# Edits to a minibinder against a HigA family antitoxin

A leucine at the end of a helix stood out at this site on the HigA family addiction module antitoxin from Pseudomonadota, offering the binder both a greasy side chain and a backbone hydrogen bond. Several phenylalanines extended the hydrophobic surface. The 71-residue minibinder covered it with its N-terminal loop and its first and third helices.

Target sequence: MVKTFLPSGLGFGAGALDPRFFSFSLRAPIAPGRFLESRFLHPLGLSQDRLARELGISRRRVNELIRGKRAITPDTAIRLGLFFGTGPVLWLTLQQAWDIHQEWRNFRRRSKAHG

Starting binder: SPPPITPDELKNFIKVFTIGMEIAEFYLRTGLLTKKEVRELIRKKGREYGLLPRYVNSIVDVVMEFIKLNE

Predicted structure:
Amino acid sequence: MVKTFLPSGLGFGAGALDPRFFSFSLRAPIAPGRFLESRFLHPLGLSQDRLARELGISRRRVNELIRGKRAITPDTAIRLGLFFGTGPVLWLTLQQAWDIHQEWRNFRRRSKAHG
Amino acid sequence: SPPPITPDELKNFIKVFTIGMEIAEFYLRTGLLTKKEVRELIRKKGREYGLLPRYVNSIVDVVMEFIKLNE
Repeated sequence: MVKTFLPSGLGFGAGALDPRFFSFSLRAPIAPGRFLESRFLHPLGLSQDRLARELGISRRRVNELIRGKRAITPDTAIRLGLFFGTGPVLWLTLQQAWDIHQEWRNFRRRSKAHG
Repeated sequence: SPPPITPDELKNFIKVFTIGMEIAEFYLRTGLLTKKEVRELIRKKGREYGLLPRYVNSIVDVVMEFIKLNE
């Protein structure tokens, strides 16, 4: 079972690109909180406090989203989508791309560390 | 830091953003527009609603990112 059956056969040579696994690594994902801050709060001059009031959630919840300490849940995605007119799918897709990237990095680190 | 968006500007920002997302969905569904045309349509709408360039640029950037995530 623990014989050498991985991952030397994955074909990760120079220039080998598999869109199923590496589209995210070629375009480094942006953390969803960074995206919210850089694309919305900063250009619009919206404070975290004002955003919290507009979304109907606590200031702490907004701060944690911005700092990356809290994931964008479907509830948060709907609130953001309704307020900004983006719809919720943008936010959920950003969060998913971020989560997959972080987990892929963790997966690789655990595989290298033998344990 | 940039001045805060006013309530009237925000209403127009939301309207143009909504239109921008509809254009993106049309692009993804049909393939009948180029990415350049998507950007141009959004910028045209931004001008029609009198949005400052930084607001329109923010909308374009987000809409194009949405397209990239879904194509």

All structures and outcomes here were computed, and it would take experiments to confirm any effect on binding. Each design was made from the incumbent, the best design up to that point, and compared with it. Edited residues always belong to the binder.

## Ile5 to Phe

Changing Ile5 to Phe made predicted affinity fall sharply. From the binder's loop, Ile5 had rested against target Leu44 and Leu46, while its backbone hydrogen bonded to target Arg50 and the Leu44 backbone. The variant could not be placed reliably, so a poor fit for the rigid ring is only an inference.

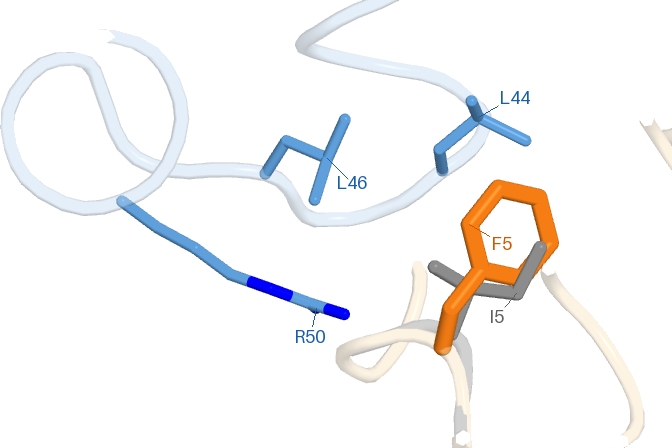
Ile5 to Phe laid onto the earlier pose, with the old side chain gray, the new one orange, and target Leu44, Leu46 and Arg50 blue. Only one of the repeated predictions is pictured each time, with dashes for its possible hydrogen bonds; the text counts only contacts that most of the models share.

## Phe13 to Ile, Phe17 to Leu and Met21 to Asn

The design combining Phe13 to Ile, Phe17 to Leu and Met21 to Asn was far inferior by the score. The original helix 1 residues had together covered target Leu44, Phe40 and Thr86. No dependable complex emerged, and the loss could not be assigned to any one edit.

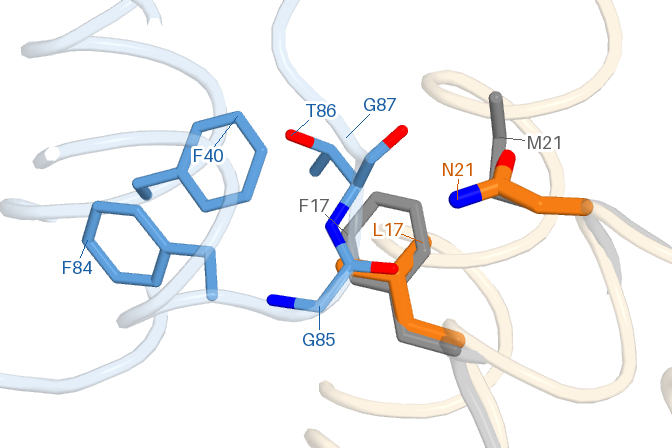
Phe17 to Leu and Met21 to Asn laid onto the earlier pose, near target Phe40, Phe84 and Thr86.

## Phe66 to Tyr

With Phe66 to Tyr, predicted affinity rose, and this design became the incumbent. Both rings lay against target Val89 and Leu90 from helix 3. A hydroxyl can suit a partly exposed aromatic position, but the unchanged contacts did not explain the gain.

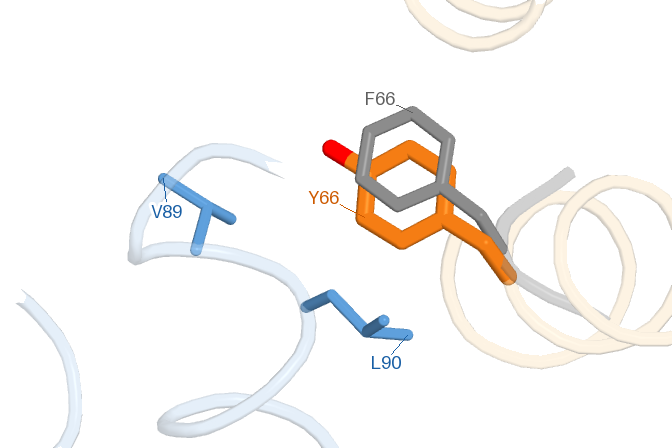
Phe66 to Tyr beside target Val89 and Leu90.

## Phe17 to Ala

Phe17 to Ala was superior by the score and was carried forward. The helix 1 ring had contacted target Phe40 and Thr86, whereas alanine only grazed target Phe84 and Gly85. Next door, binder Thr18 gained a backbone-to-backbone hydrogen bond with Gly85. Removing bulk probably let the helix settle against this target loop.

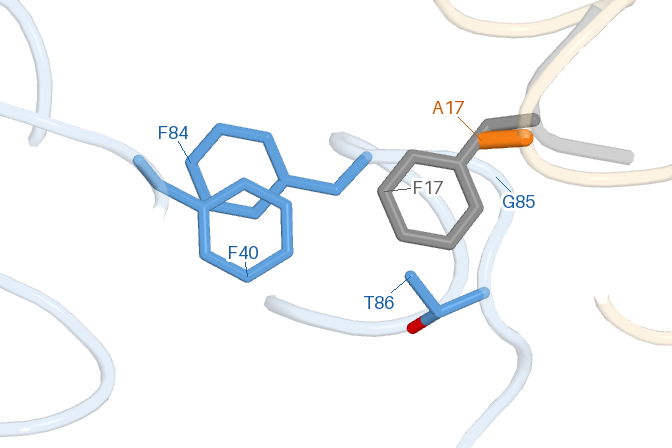
Phe17 to Ala with target Phe40, Phe84, Gly85 and Thr86.

## Phe13 to Val, Ile14 to Leu and Tyr55 to His

Together, Phe13 to Val, Ile14 to Leu and Tyr55 to His brought a large fall in predicted affinity. In the incumbent, Phe13 had touched target Phe40 and Leu44, Ile14 had met target Phe83 and Phe84, and Tyr55 had reached Leu44 from helix 3. Thinner hydrophobic cover around Leu44 was a plausible cause, but the edits came together and yielded no trustworthy pose.

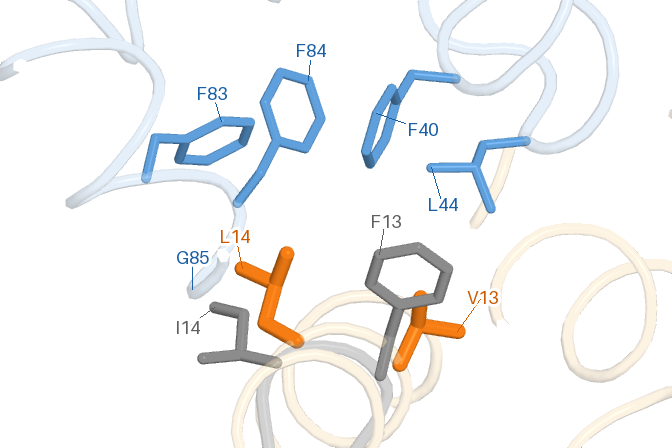
Ile14 to Leu and Phe13 to Val among target Phe40, Leu44, Phe83 and Phe84.

## Met21 to Phe

Met21 to Phe gave a design inferior by the score. The ring kept methionine's contact with target Thr86 and added target Leu90. Further back along helix 1, however, binder Ile14 lost target Phe84, and binder Thr18 lost its backbone bond to target Gly85. The stiffer side chain may have propped the helix away from the loop.

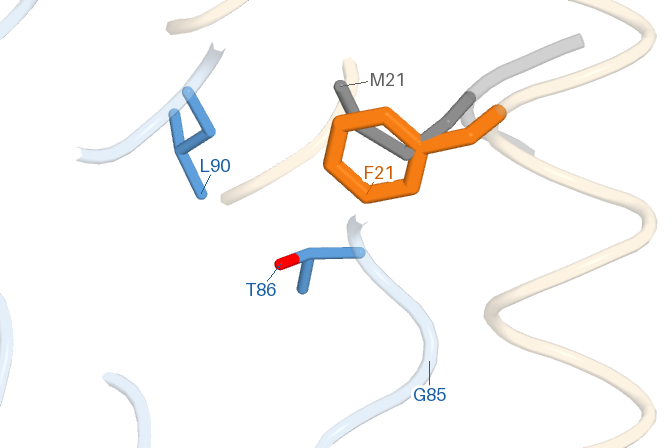
Met21 to Phe near target Gly85, Thr86 and Leu90.

## Ile5 to Tyr

After the edit of Ile5 to Tyr, predicted affinity fell. Tyrosine preserved the contacts with target Leu44 and Leu46, but the backbone bond to target Arg50 disappeared, as did the one between binder Thr18 and target Gly85. Gains elsewhere, including a salt bridge from binder Asp61 to target Arg39, evidently did not compensate.

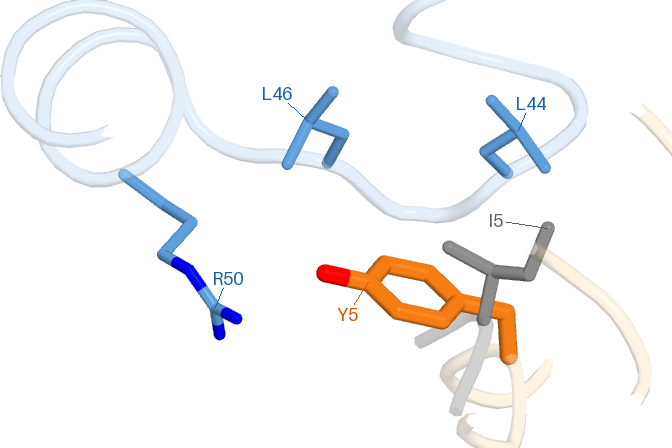
Ile5 to Tyr with target Leu44, Leu46 and Arg50.

## Ala17 to Ser

Ala17 to Ser left predicted affinity essentially unchanged, so alanine stayed. Where alanine had made only glancing contact, serine hydrogen bonded to the backbone of target Phe84, while binder Ile14 lost its contact with that residue. The effects may have cancelled, and either small side chain seemed acceptable.

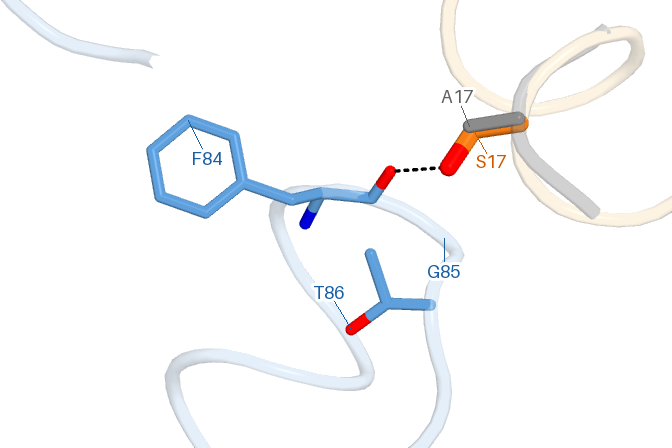
Ala17 to Ser beside target Phe84, Gly85 and Thr86.

## Leu10 to Trp, Met21 to Ser and Glu71 to Trp

Combining Leu10 to Trp, Met21 to Ser and Glu71 to Trp proved far inferior by the score. Trp10 added target Phe84 to leucine's contact with Phe83, and Ser21 exchanged packing against target Thr86 for a bond to its backbone. Trp71 reached target Phe24 from a terminus that had lacked a steady partner.

Despite further gains, binder Ile5 lost its bond to target Arg50, and binder Ser58 and Val62 lost packing against target Pro43 and Arg39, respectively. The new contacts may have cost more valuable ones, though no single edit could be blamed.

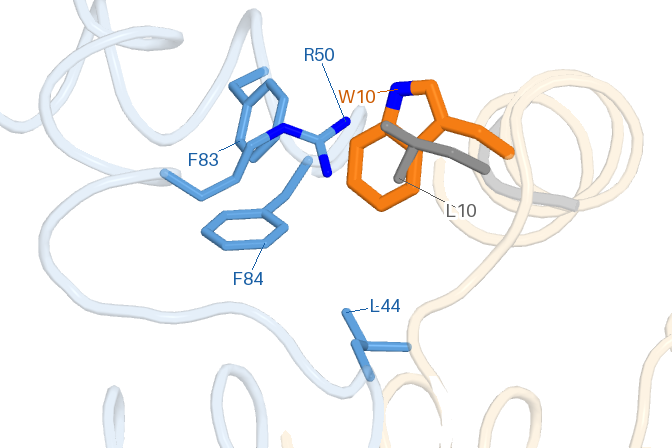
Leu10 to Trp with target Leu44, Arg50, Phe83 and Phe84.

## Val62 to Leu

Val62 to Leu sent predicted affinity down steeply. From helix 3, valine had nestled against target Phe35, Arg39 and Phe40. Leucine kept Phe40 but otherwise shifted to target Thr86 and Leu90. Binder Ile14, Thr18 and Ser58 also lost contacts with target Phe84, Gly85 and Pro43, respectively, suggesting that a slightly longer, differently branched side chain disturbed the seating of both helices.

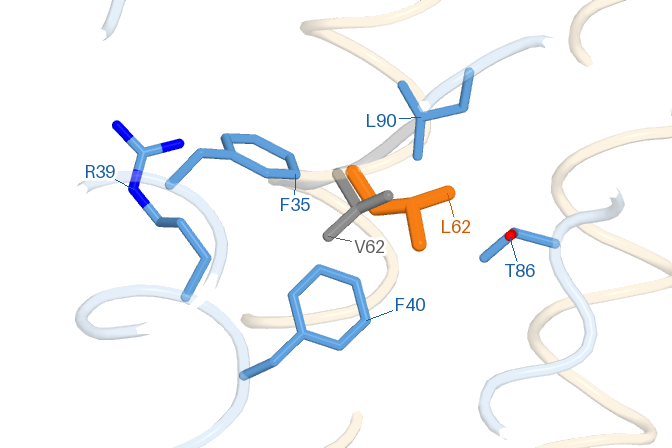
Val62 to Leu among target Phe35, Arg39, Phe40, Thr86 and Leu90.

## Ile5 to Met

The Ile5 to Met design was far inferior by the score. Methionine retained the packing and backbone bond with target Leu44 but lost target Leu46 and Arg50. Taken with the aromatic variants, this suggested that the loop depended on isoleucine's compact, branched shape as well as its hydrophobicity.

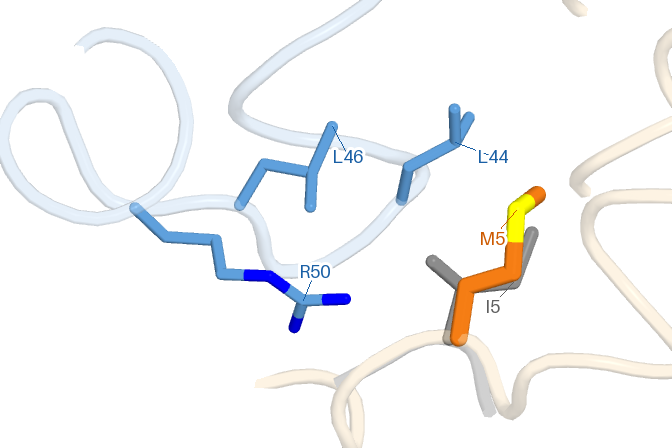
Ile5 to Met near target Leu44, Leu46 and Arg50.

## Phe13 to Asp

On changing Phe13 to Asp, predicted affinity fell a long way. The ring had lain against target Phe40 and Leu44, and the variant had no convincing bound arrangement. A short carboxylate would be expected to cover little of that surface and to pay heavily for shedding water there.

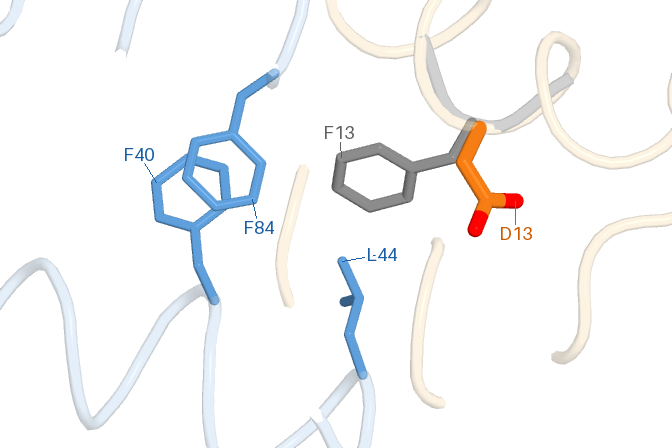
Phe13 to Asp laid onto the earlier pose, with target Phe40, Leu44 and Phe84.

## Leu10 to Trp

On its own, Leu10 to Trp was inferior by the score. Leucine had touched target Phe83, and the indole spread onto target Leu44 and Phe84 as well. As in the earlier design containing Trp10, binder Ile5 lost its backbone bond to target Arg50, so bulk here probably displaced the neighbouring binder loop.

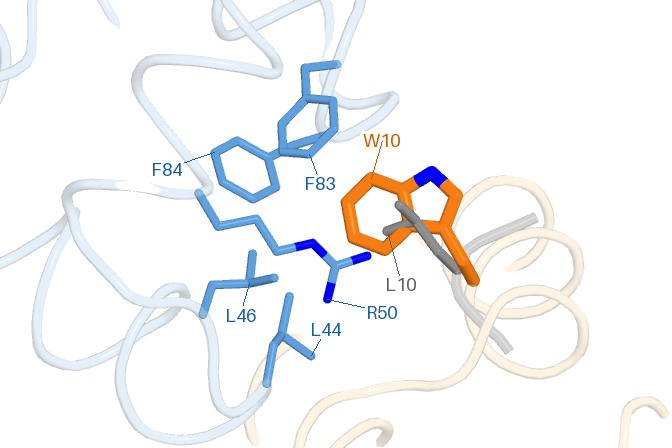
Leu10 to Trp among target Leu44, Leu46, Arg50, Phe83 and Phe84.

## Ile14 to Arg, Thr18 to His and Leu69 to Trp

With Ile14 to Arg, Thr18 to His and Leu69 to Trp, predicted affinity rose, and all three entered the incumbent. Arg14 kept isoleucine's contacts with target Phe83 and Phe84, added Gly85, and hydrogen bonded to the Phe83 backbone, a role suited to its aliphatic stem and polar tip. His18 preserved the backbone-to-backbone bond with target Gly85.

Near the end of helix 3, Trp69 left leucine's partners, target Thr93 and Leu94, for target Phe24, Arg27, Pro29 and Ala97, which offered surfaces for a broad ring. The backbone of binder Lys68 also bonded to Arg27. The edits were not tried separately, so the credit belonged to the set.

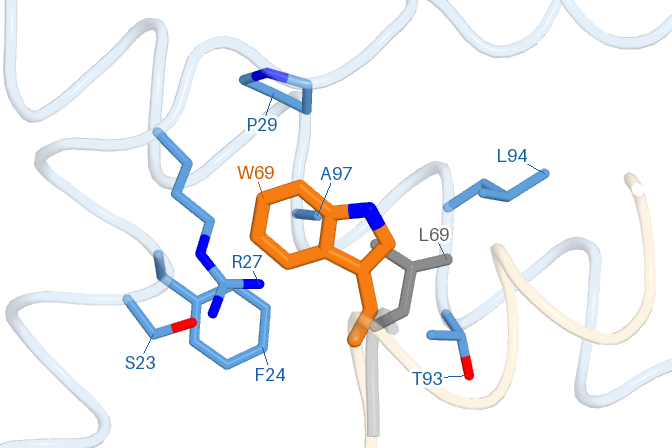
Leu69 to Trp with target Phe24, Arg27, Pro29, Thr93, Leu94 and Ala97.

## Asn70 to Glu

Asn70 to Glu came out about level by the score and was not kept. Asparagine had only brushed target Thr93, while glutamate leaned on it and formed a hydrogen bond. At a helix end, competition from water may have left that bond worth little.

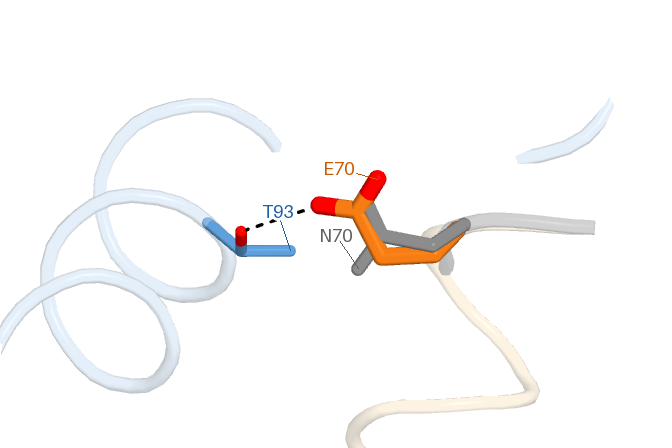
Asn70 to Glu beside target Thr93.

## Pro4 to Leu

For Pro4 to Leu, predicted affinity held roughly steady, and the incumbent remained. The loop proline had skimmed target Leu44, Gly45 and Arg50. Leucine engaged target Leu46, but binder Ile5 lost both that contact and its bond to Arg50, in what looked like an even trade.

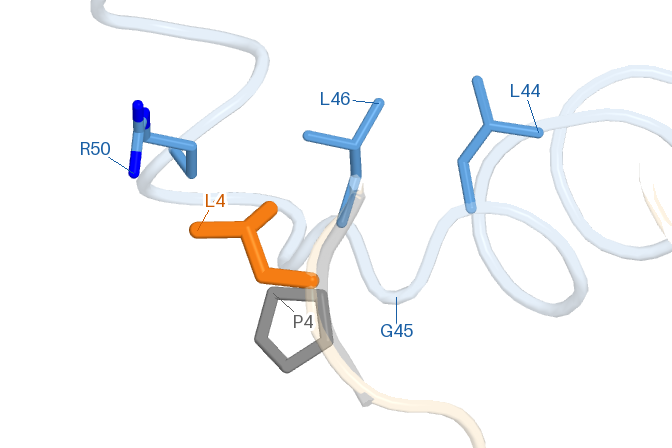
Pro4 to Leu near target Leu44, Gly45, Leu46 and Arg50.

## The overall best design and what the target wants

The best design carried Ile14 to Arg, Phe17 to Ala, Thr18 to His, Phe66 to Tyr and Leu69 to Trp, and was far superior to the start by the score.

Final binder: SPPPITPDELKNFRKVAHIGMEIAEFYLRTGLLTKKEVRELIRKKGREYGLLPRYVNSIVDVVMEYIKWNE

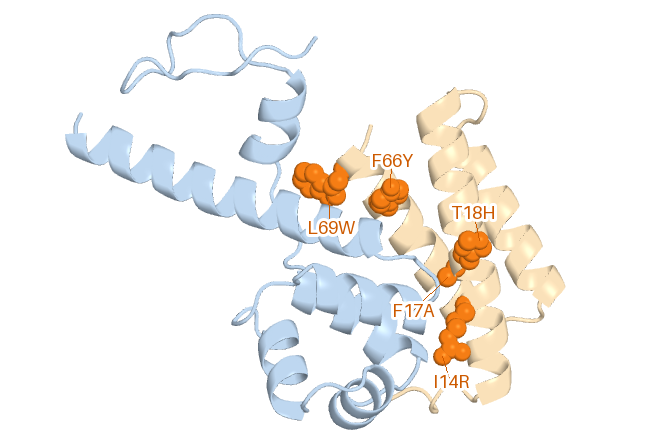
The whole final complex, with the target pale blue, the binder pale orange and side chains that differ from the start as orange spheres.

The predictions favored close-fitting hydrophobic cover around target Phe40 and Leu44. On the binder, that meant isoleucine at 5, phenylalanine at 13 and valine at 62, supported by Leu10 and Tyr55. Along target Phe83 to Thr86, they favored alanine or serine at binder position 17 and flexible methionine at 21, with the backbone of residue 18 bonded to target Gly85. Tyrosine was preferred at 66, and Arg14, His18 and Trp69 were favored as a group.

The edits to avoid, by these predictions, were aromatics or methionine at 5, aspartate at 13, and extra bulk at 10, 21 or 62. Larger side chains often gained local contacts while established backbone hydrogen bonds to target Arg50 or Gly85 disappeared, and that exchange never raised predicted affinity.